# A minibinder against a Holdemania SIS domain protein

The surface covered by the starting binder had two parts: a patch of aromatic and polar side chains edged by arginines, and a neighbouring stretch mixing basic and hydrophobic residues. Both belonged to the target, an SIS domain-containing protein from Holdemania.

Target sequence: MNIRERLRNTHSLSANERTIAEYLLNQTTEAVGMDYHQLAERCHVSVSCVFRLCRKLEVKGFNELKLRLSKELNEELSRYRNVDFSMPFGADDSLESLTNSLANVYKQTIDDTIRMLDIQEFKAVVSVLTQAPRIFFIGSGSNLLIGQSLMQKLQEIGVNIHVPSEFADGRLVCSSAEAGSAALVVSYAGISSYMLECVKELRLRKVKIILISSRLDQKLHYFADYRLYLCSKENPQMKIANFSSSCSAQFLCDLLFSAYFQQNYERFWQYRKKKTYL

Starting binder, 93 residues: GDDDEEDEAVDKLILDTLQEKLEIAKKIKDSEDRDNRVWFVVVDGIDVVKEKKSKKDVDDFKNQVEKFLKENSKLFSDIFKKALRDEVEEQLS

Structure prediction before any mutation:
Amino acid sequence: MNIRERLRNTHSLSANERTIAEYLLNQTTEAVGMDYHQLAERCHVSVSCVFRLCRKLEVKGFNELKLRLSKELNEELSRYRNVDFSMPFGADDSLESLTNSLANVYKQTIDDTIRMLDIQEFKAVVSVLTQAPRIFFIGSGSNLLIGQSLMQKLQEIGVNIHVPSEFADGRLVCSSAEAGSAALVVSYAGISSYMLECVKELRLRKVKIILISSRLDQKLHYFADYRLYLCSKENPQMKIANFSSSCSAQFLCDLLFSAYFQQNYERFWQYRKKKTYL
Amino acid sequence: GDDDEEDEAVDKLILDTLQEKLEIAKKIKDSEDRDNRVWFVVVDGIDVVKEKKSKKDVDDFKNQVEKFLKENSKLFSDIFKKALRDEVEEQLS
Repeated sequence: MNIRERLRNTHSLSANERTIAEYLLNQTTEAVGMDYHQLAERCHVSVSCVFRLCRKLEVKGFNELKLRLSKELNEELSRYRNVDFSMPFGADDSLESLTNSLANVYKQTIDDTIRMLDIQEFKAVVSVLTQAPRIFFIGSGSNLLIGQSLMQKLQEIGVNIHVPSEFADGRLVCSSAEAGSAALVVSYAGISSYMLECVKELRLRKVKIILISSRLDQKLHYFADYRLYLCSKENPQMKIANFSSSCSAQFLCDLLFSAYFQQNYERFWQYRKKKTYL
Repeated sequence: GDDDEEDEAVDKLILDTLQEKLEIAKKIKDSEDRDNRVWFVVVDGIDVVKEKKSKKDVDDFKNQVEKFLKENSKLFSDIFKKALRDEVEEQLS
């Protein structure tokens, strides 16, 4: 969902926050020329309402909101509309219709993940990963399978990361982590007390925490050093499967691998080739 | 083991995290981005301290935010400082 759609459809907005949202939608060209003080004054609301709106929209602040609004204002290409991330097909749909519907979920998921990507934050994450003495992948359930996929790709270029098995207590792994290590923490579809305990242990150990999450477990975000956002648009209570969340998480991990590889492209390529001949 | 020592380590973590993130945020050169980051760090921390709350933890959090604003008063407008103080009081009262 693009930023204009989020402005229309976020149901948790207060009356004053809705006033700002409607001004942004109706007077976009004027609004993108303002700072947050000017916007608050124009809408006759406190500056806190602008900050609350930005937080509920999951943007870093009004500067990011303006940039995304400006970008969307200039977009002329059609987008995939009416994509149902939770129930992408019905019982009576033909296989052809089902195929197309699921493909559209994946295409929209990748596009939305890219739109949420902060390139400067992403570059910082790659730098942390390349410099860390150890890298951990922390997740639960199906997220561990995504971590194992990343681990296999990195292992083929001579880079080892630790993905605790589903039978290991990840909290114990976190509590013994070496200071200065980096942790990729993948969490979506709500808060888990297990994940929060892991993140707190990592913080106590002075591990750099890279949170890959759908929206906002504010408690996990509080402890994170870096944030990458998943497109997670399934209704957690009424979904067939985690089509969007899993696709987004896999895409981000593959992008991290690719950017990591790129940091020393020729060395990793030679390692990959040498392993093939041996 | 000492249960009080474990509880104090968790309480200290919330306040140490707040301090660390605020020190990073104040170094942001763009004043609007800096204001947003400071506000988000504080409000995210409010959500954490509310769940763990004792009155002491809430008071310590409030005092640390106020100390930060006083020590860095020249970086922030009076409007921003008032808005942040009001938000902290509203959410933690």

Every structure and binding outcome described here came from computation, and none was measured.

Binder helices 2 and 4 covered the first patch, around target Y36, F51, R52, R55 and N63. Helix 1 lay against the second, around target R203 and Y222. Each variant was built from and compared with the baseline, the best design up to that point.

## The edges of the aromatic patch

S to M at position 77, in a binder loop, was predicted to be harmful. The serine had only grazed target H37, and with methionine the binder could not be placed reliably. The longer side chain may have lacked room.

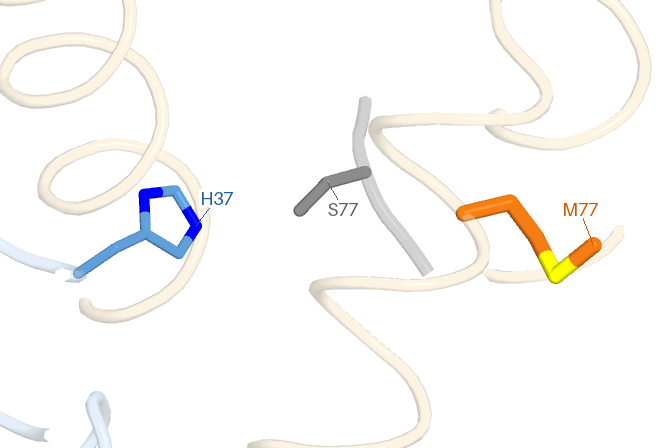
S to M at position 77 beside target H37, overlaid on the earlier pose, with the old side chain gray, the new one orange and target residues blue. The close-ups each come from a single predicted structure, whose polar contacts are dashed; some don't hold up in repeat predictions, and the text doesn't count them.

With D to I at position 35, in helix 2, predicted binding was weaker. The aspartate had rested against target Y36 and hydrogen-bonded to it. An isoleucine side chain cannot make that bond, and no trustworthy complex emerged. The starting design remained the baseline.

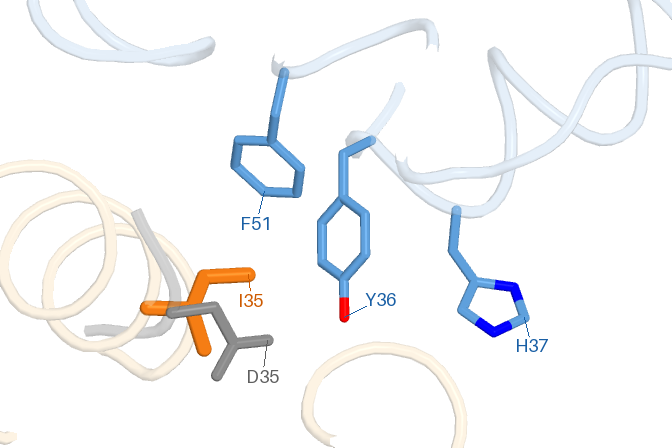
D to I at position 35, with target Y36, H37 and F51.

## Helix 1 and the middle of helix 2

L to Y at position 13, in helix 1, was expected to help and was kept. Leucine had touched target K200, R203, L204 and F223, whereas tyrosine retained K200 and L204. Elsewhere, binder F40 reached target G61 and binder D47 hydrogen-bonded to target Q218, while binder T17 and K21 lost hydrogen bonds. This mixed exchange did not clearly explain the gain.

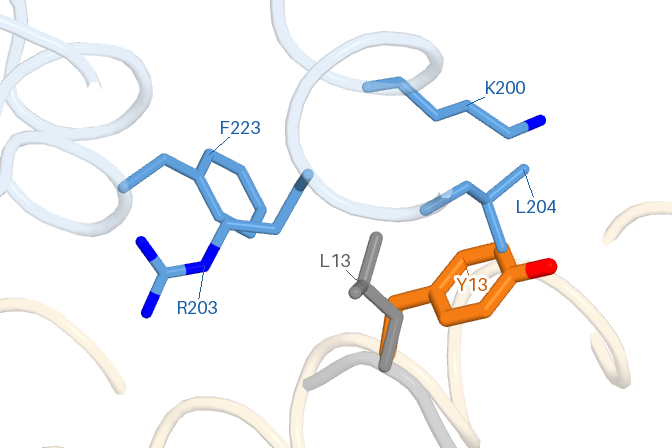
L to Y at position 13, with target K200, R203, L204 and F223.

F to N at position 40, in helix 2, improved predicted binding and joined Y13 in the baseline. Phenylalanine had lain against target C54, R55, K60 and G61. Asparagine instead hydrogen-bonded to R55 and the backbone of K60, suggesting that this polar spot suited an amide better than a hydrophobic ring.

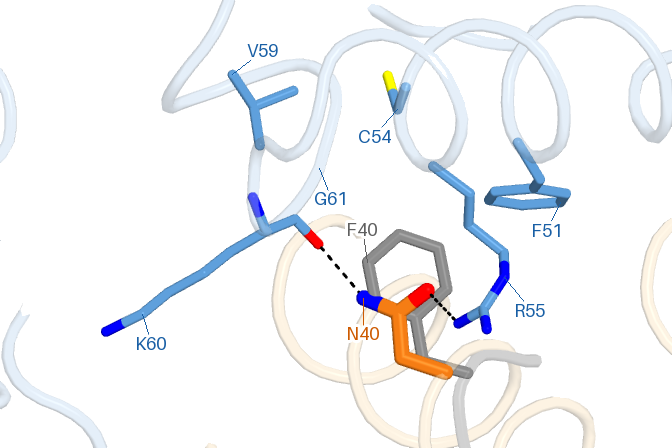
F to N at position 40, with target C54, R55, K60 and G61.

Y to L at position 13 reduced predicted binding. Leucine regained target R203 but gave up K200, and binder T17 and K21 lost touch with target F223. Tyrosine, which stayed, may have influenced how the whole helix sat.

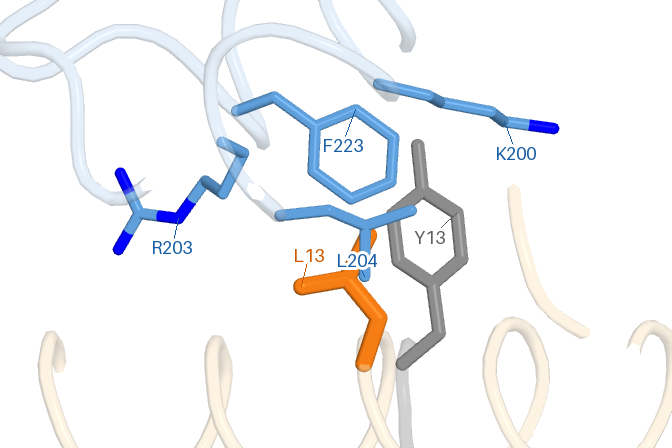
Y to L at position 13, with target K200, R203, L204 and F223.

Together, K to Y at position 21 and D to L at position 35 were expected to hurt. In helix 1, the lysine had hydrogen-bonded to the backbone of target Y222 and A224, while tyrosine found no lasting partner. Leucine touched target Y36 and F51 without aspartate's hydrogen bond, and the binder shifted. Either mutation could have been responsible.

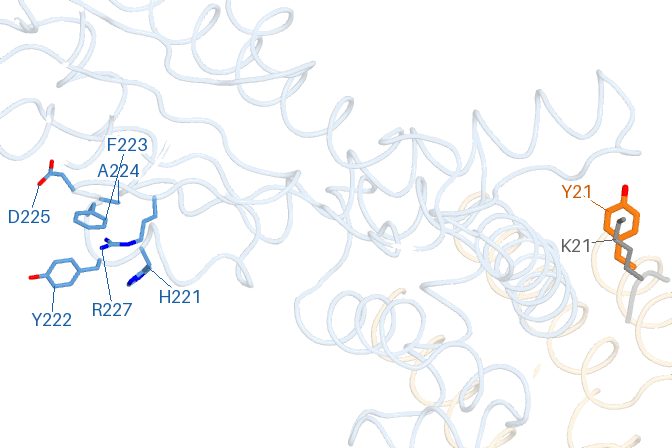
K to Y at position 21, with target Y222, F223, A224 and R227.

## Polar contacts around the aromatic patch

Y to L at position 13 with D to R at position 30 made predicted binding much weaker. Leucine lay against target K200, R203, L204 and F223. In the loop, arginine lost aspartate's hydrogen bond to target N63, and binder D33 stopped nestling against that residue. Since leucine alone had cost less, the arginine probably added harm.

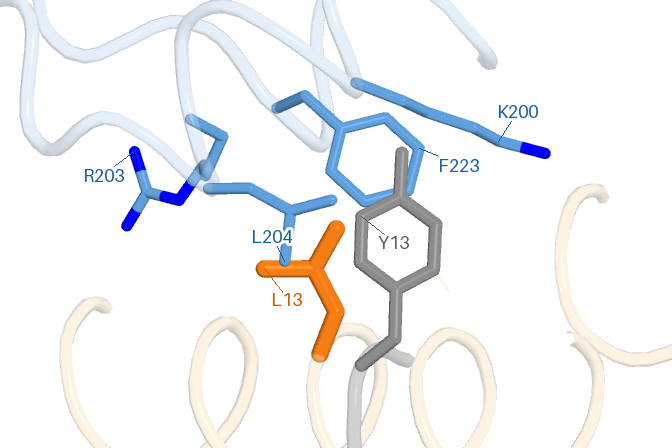
Y to L at position 13, with target K200, R203, L204 and F223.

E to R at position 87, in helix 4, was predicted to be very harmful. The glutamate had formed a salt bridge with target R52, and the variant had no dependable placement. Replacing attraction with repulsion between arginines was a likely cause.

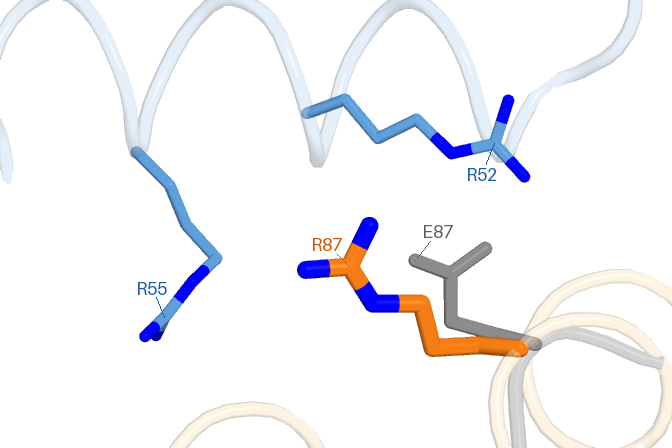
E to R at position 87, overlaid on the earlier pose, with target R52 and R55.

Y to L at position 13 with N to S at position 36 left predicted binding about unchanged, so the baseline stood. Leucine added contact with target R203. In helix 2, asparagine had touched target F51 and G61 and hydrogen-bonded to the backbone of F62, while serine only brushed them. Because leucine alone had been unfavorable, serine seemed to compensate, though its sparse contacts did not show how.

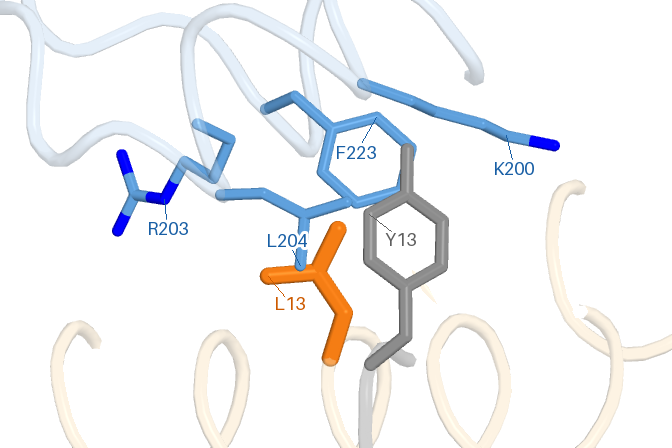
Y to L at position 13, with target K200, R203, L204 and F223.

After D to E at position 35 and I to T at position 79, predicted binding was reduced. Glutamate kept the hydrogen bond to target Y36 but lost the close packing. Threonine, in helix 4, still met target H37 and V47, though with less hydrophobic surface to offer. Helix 1 also lost contacts, and the mutations' effects could not be separated.

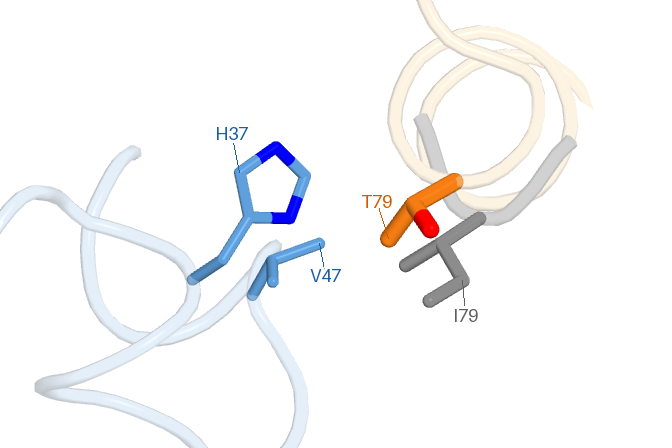
I to T at position 79, with target H37 and V47.

E to Q at position 20 plus D to T at position 35 was expected to hurt. Neutral glutamine gave up helix 1's salt bridges to target R203 and K206. Threonine leaned on target Y36 and F51 without aspartate's hydrogen bond. Either polar loss might have mattered.

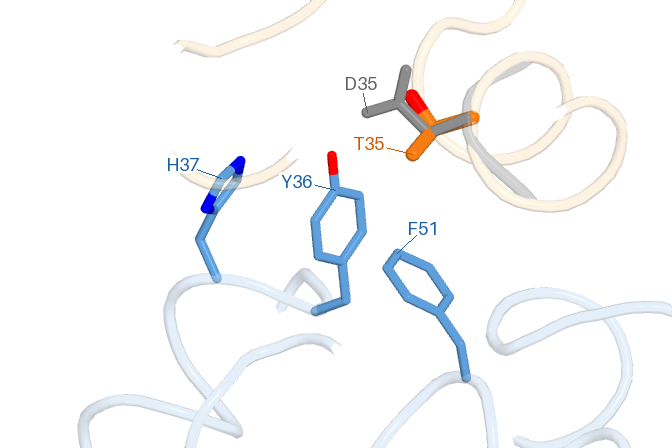
D to T at position 35, with target Y36, H37 and F51.

D to H at position 33, in helix 2, sharply reduced predicted binding. Aspartate had hydrogen-bonded to target N63, which histidine hardly reached, and binder D30 lost its own bond to N63. The ring may have disturbed an arrangement shared by both aspartates.

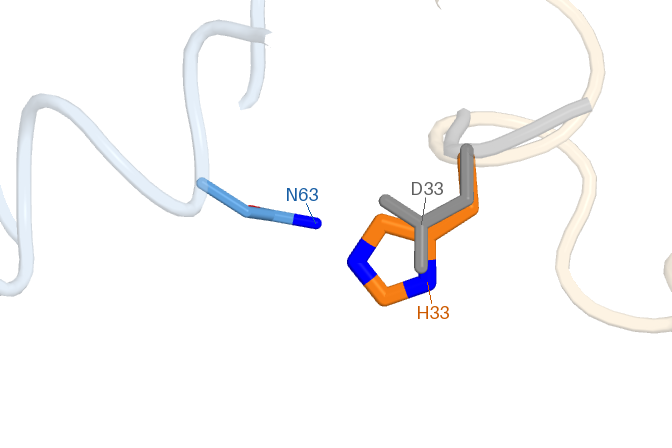
D to H at position 33, with target N63.

With D to N at position 35, predicted binding was far weaker. Asparagine preserved both the hydrogen bond and the packing with target Y36, and only binder E32's contact with target F62 disappeared. The contacts did not explain so large a drop, although the missing negative charge may have contributed.

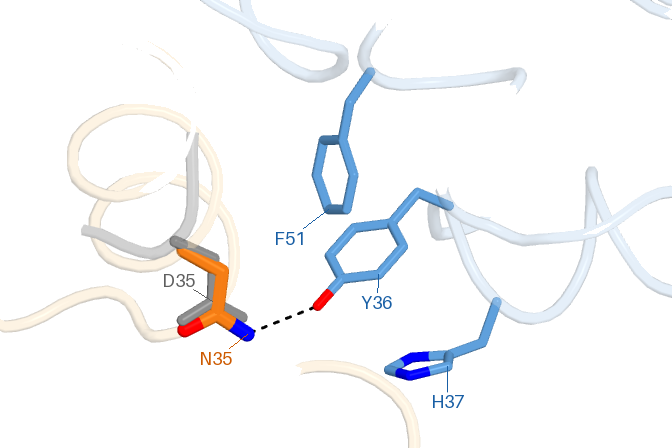
D to N at position 35, with target Y36, H37 and F51.

L to W at position 18 and E to W at position 32 were jointly predicted to be very harmful. Position 18, in helix 1, went from grazing target Y222 to having no stable contact. In helix 2, W32 lay against target D35, Y36 and H37 but lacked glutamate's salt bridge to target K66. That loss was a plausible cause, but helix 1 shed contacts too. The baseline still carried only the Y13 and N40 mutations.

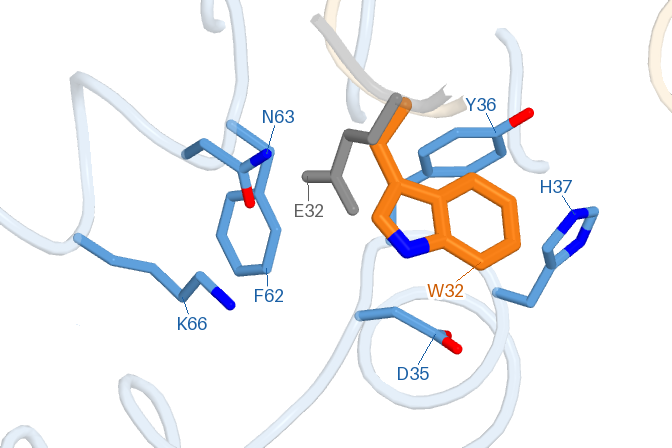
E to W at position 32, with target D35, Y36, H37, F62, N63 and K66.

## Helix 2 along target F51 and R55

D to E at position 47 with F to M at position 61 was predicted to be helpful, and both were kept. In helix 2, aspartate had rested against target Q218, whereas the longer glutamate formed a salt bridge with target R55. In helix 3, phenylalanine had skimmed target Y222, and methionine made no persistent contact. Helix 1 lost its contacts with target F223. The salt bridge was an appealing explanation, but neither mutation was tested alone.

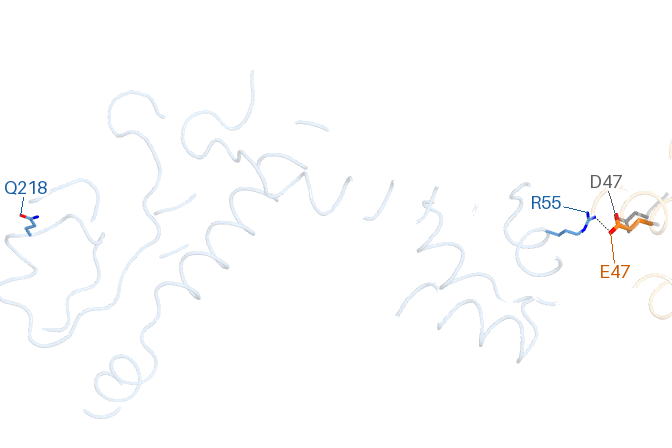
D to E at position 47, with target R55 and Q218.

N to S at position 36 with V to A at position 43 gave stronger predicted binding, and both were carried forward. Serine only skirted target F51 and G61, where asparagine had packed, while alanine kept valine's contact with target R55. The binder shifted, so the smaller side chains may have let helix 2 settle differently.

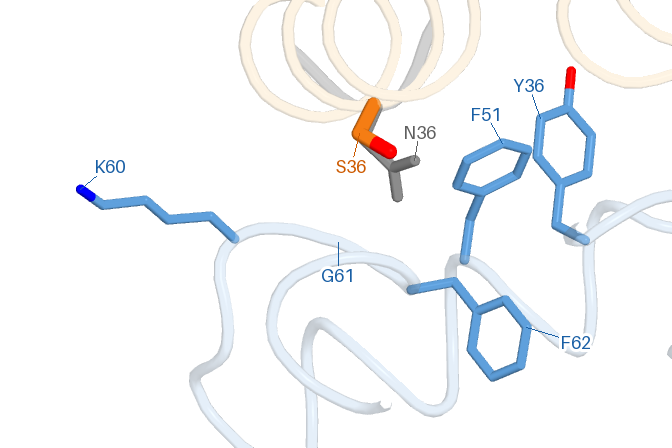
N to S at position 36, with target Y36, F51, K60, G61 and F62.

## The interface as a whole

This last variant was the best overall, with predicted binding far stronger than at the start. It carried the new residues Y13, S36, N40, A43, E47 and M61, and its interface was modelled with confidence.

Final sequence: GDDDEEDEAVDKYILDTLQEKLEIAKKIKDSEDRDSRVWNVVADGIEVVKEKKSKKDVDDMKNQVEKFLKENSKLFSDIFKKALRDEVEEQLS

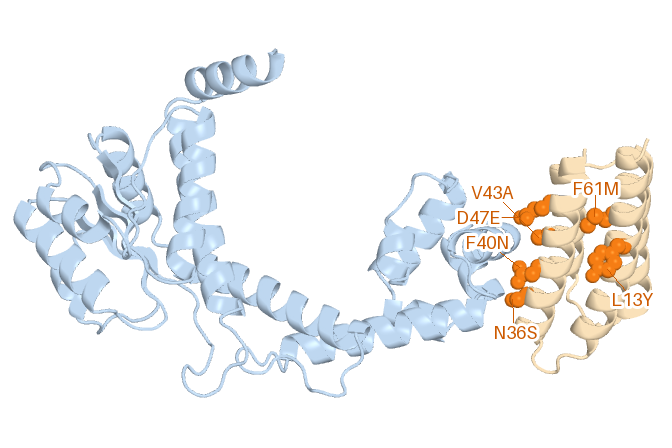
The final complex, with the target pale blue, the binder pale orange and side chains that differ from the start as orange spheres.

The predictions favored a binder centred on the aromatic patch, with helix 1 absent from the final steady contacts. Hydrophobic side chains filled the middle: binder W39 and F80 against target F51, and binder I79 against target H37 and V47. Acids met the basic rim, with binder D44 and E47 pairing with target R55, binder E87 and E90 with target R52, and binder E32 with target K66.

Short polar side chains supplied the hydrogen bonds: binder D30 and D33 to target N63, binder D35 to target Y36, binder N40 to target R55 and the K60 backbone, and binder S77 to target H37. Small residues at binder positions 36 and 43 were favored as a pair. The predictions argued against arginine at 87 and probably at 30, bulkier residues at 33, 77 and possibly 32, and every replacement tried for binder D35, even the similarly shaped asparagine.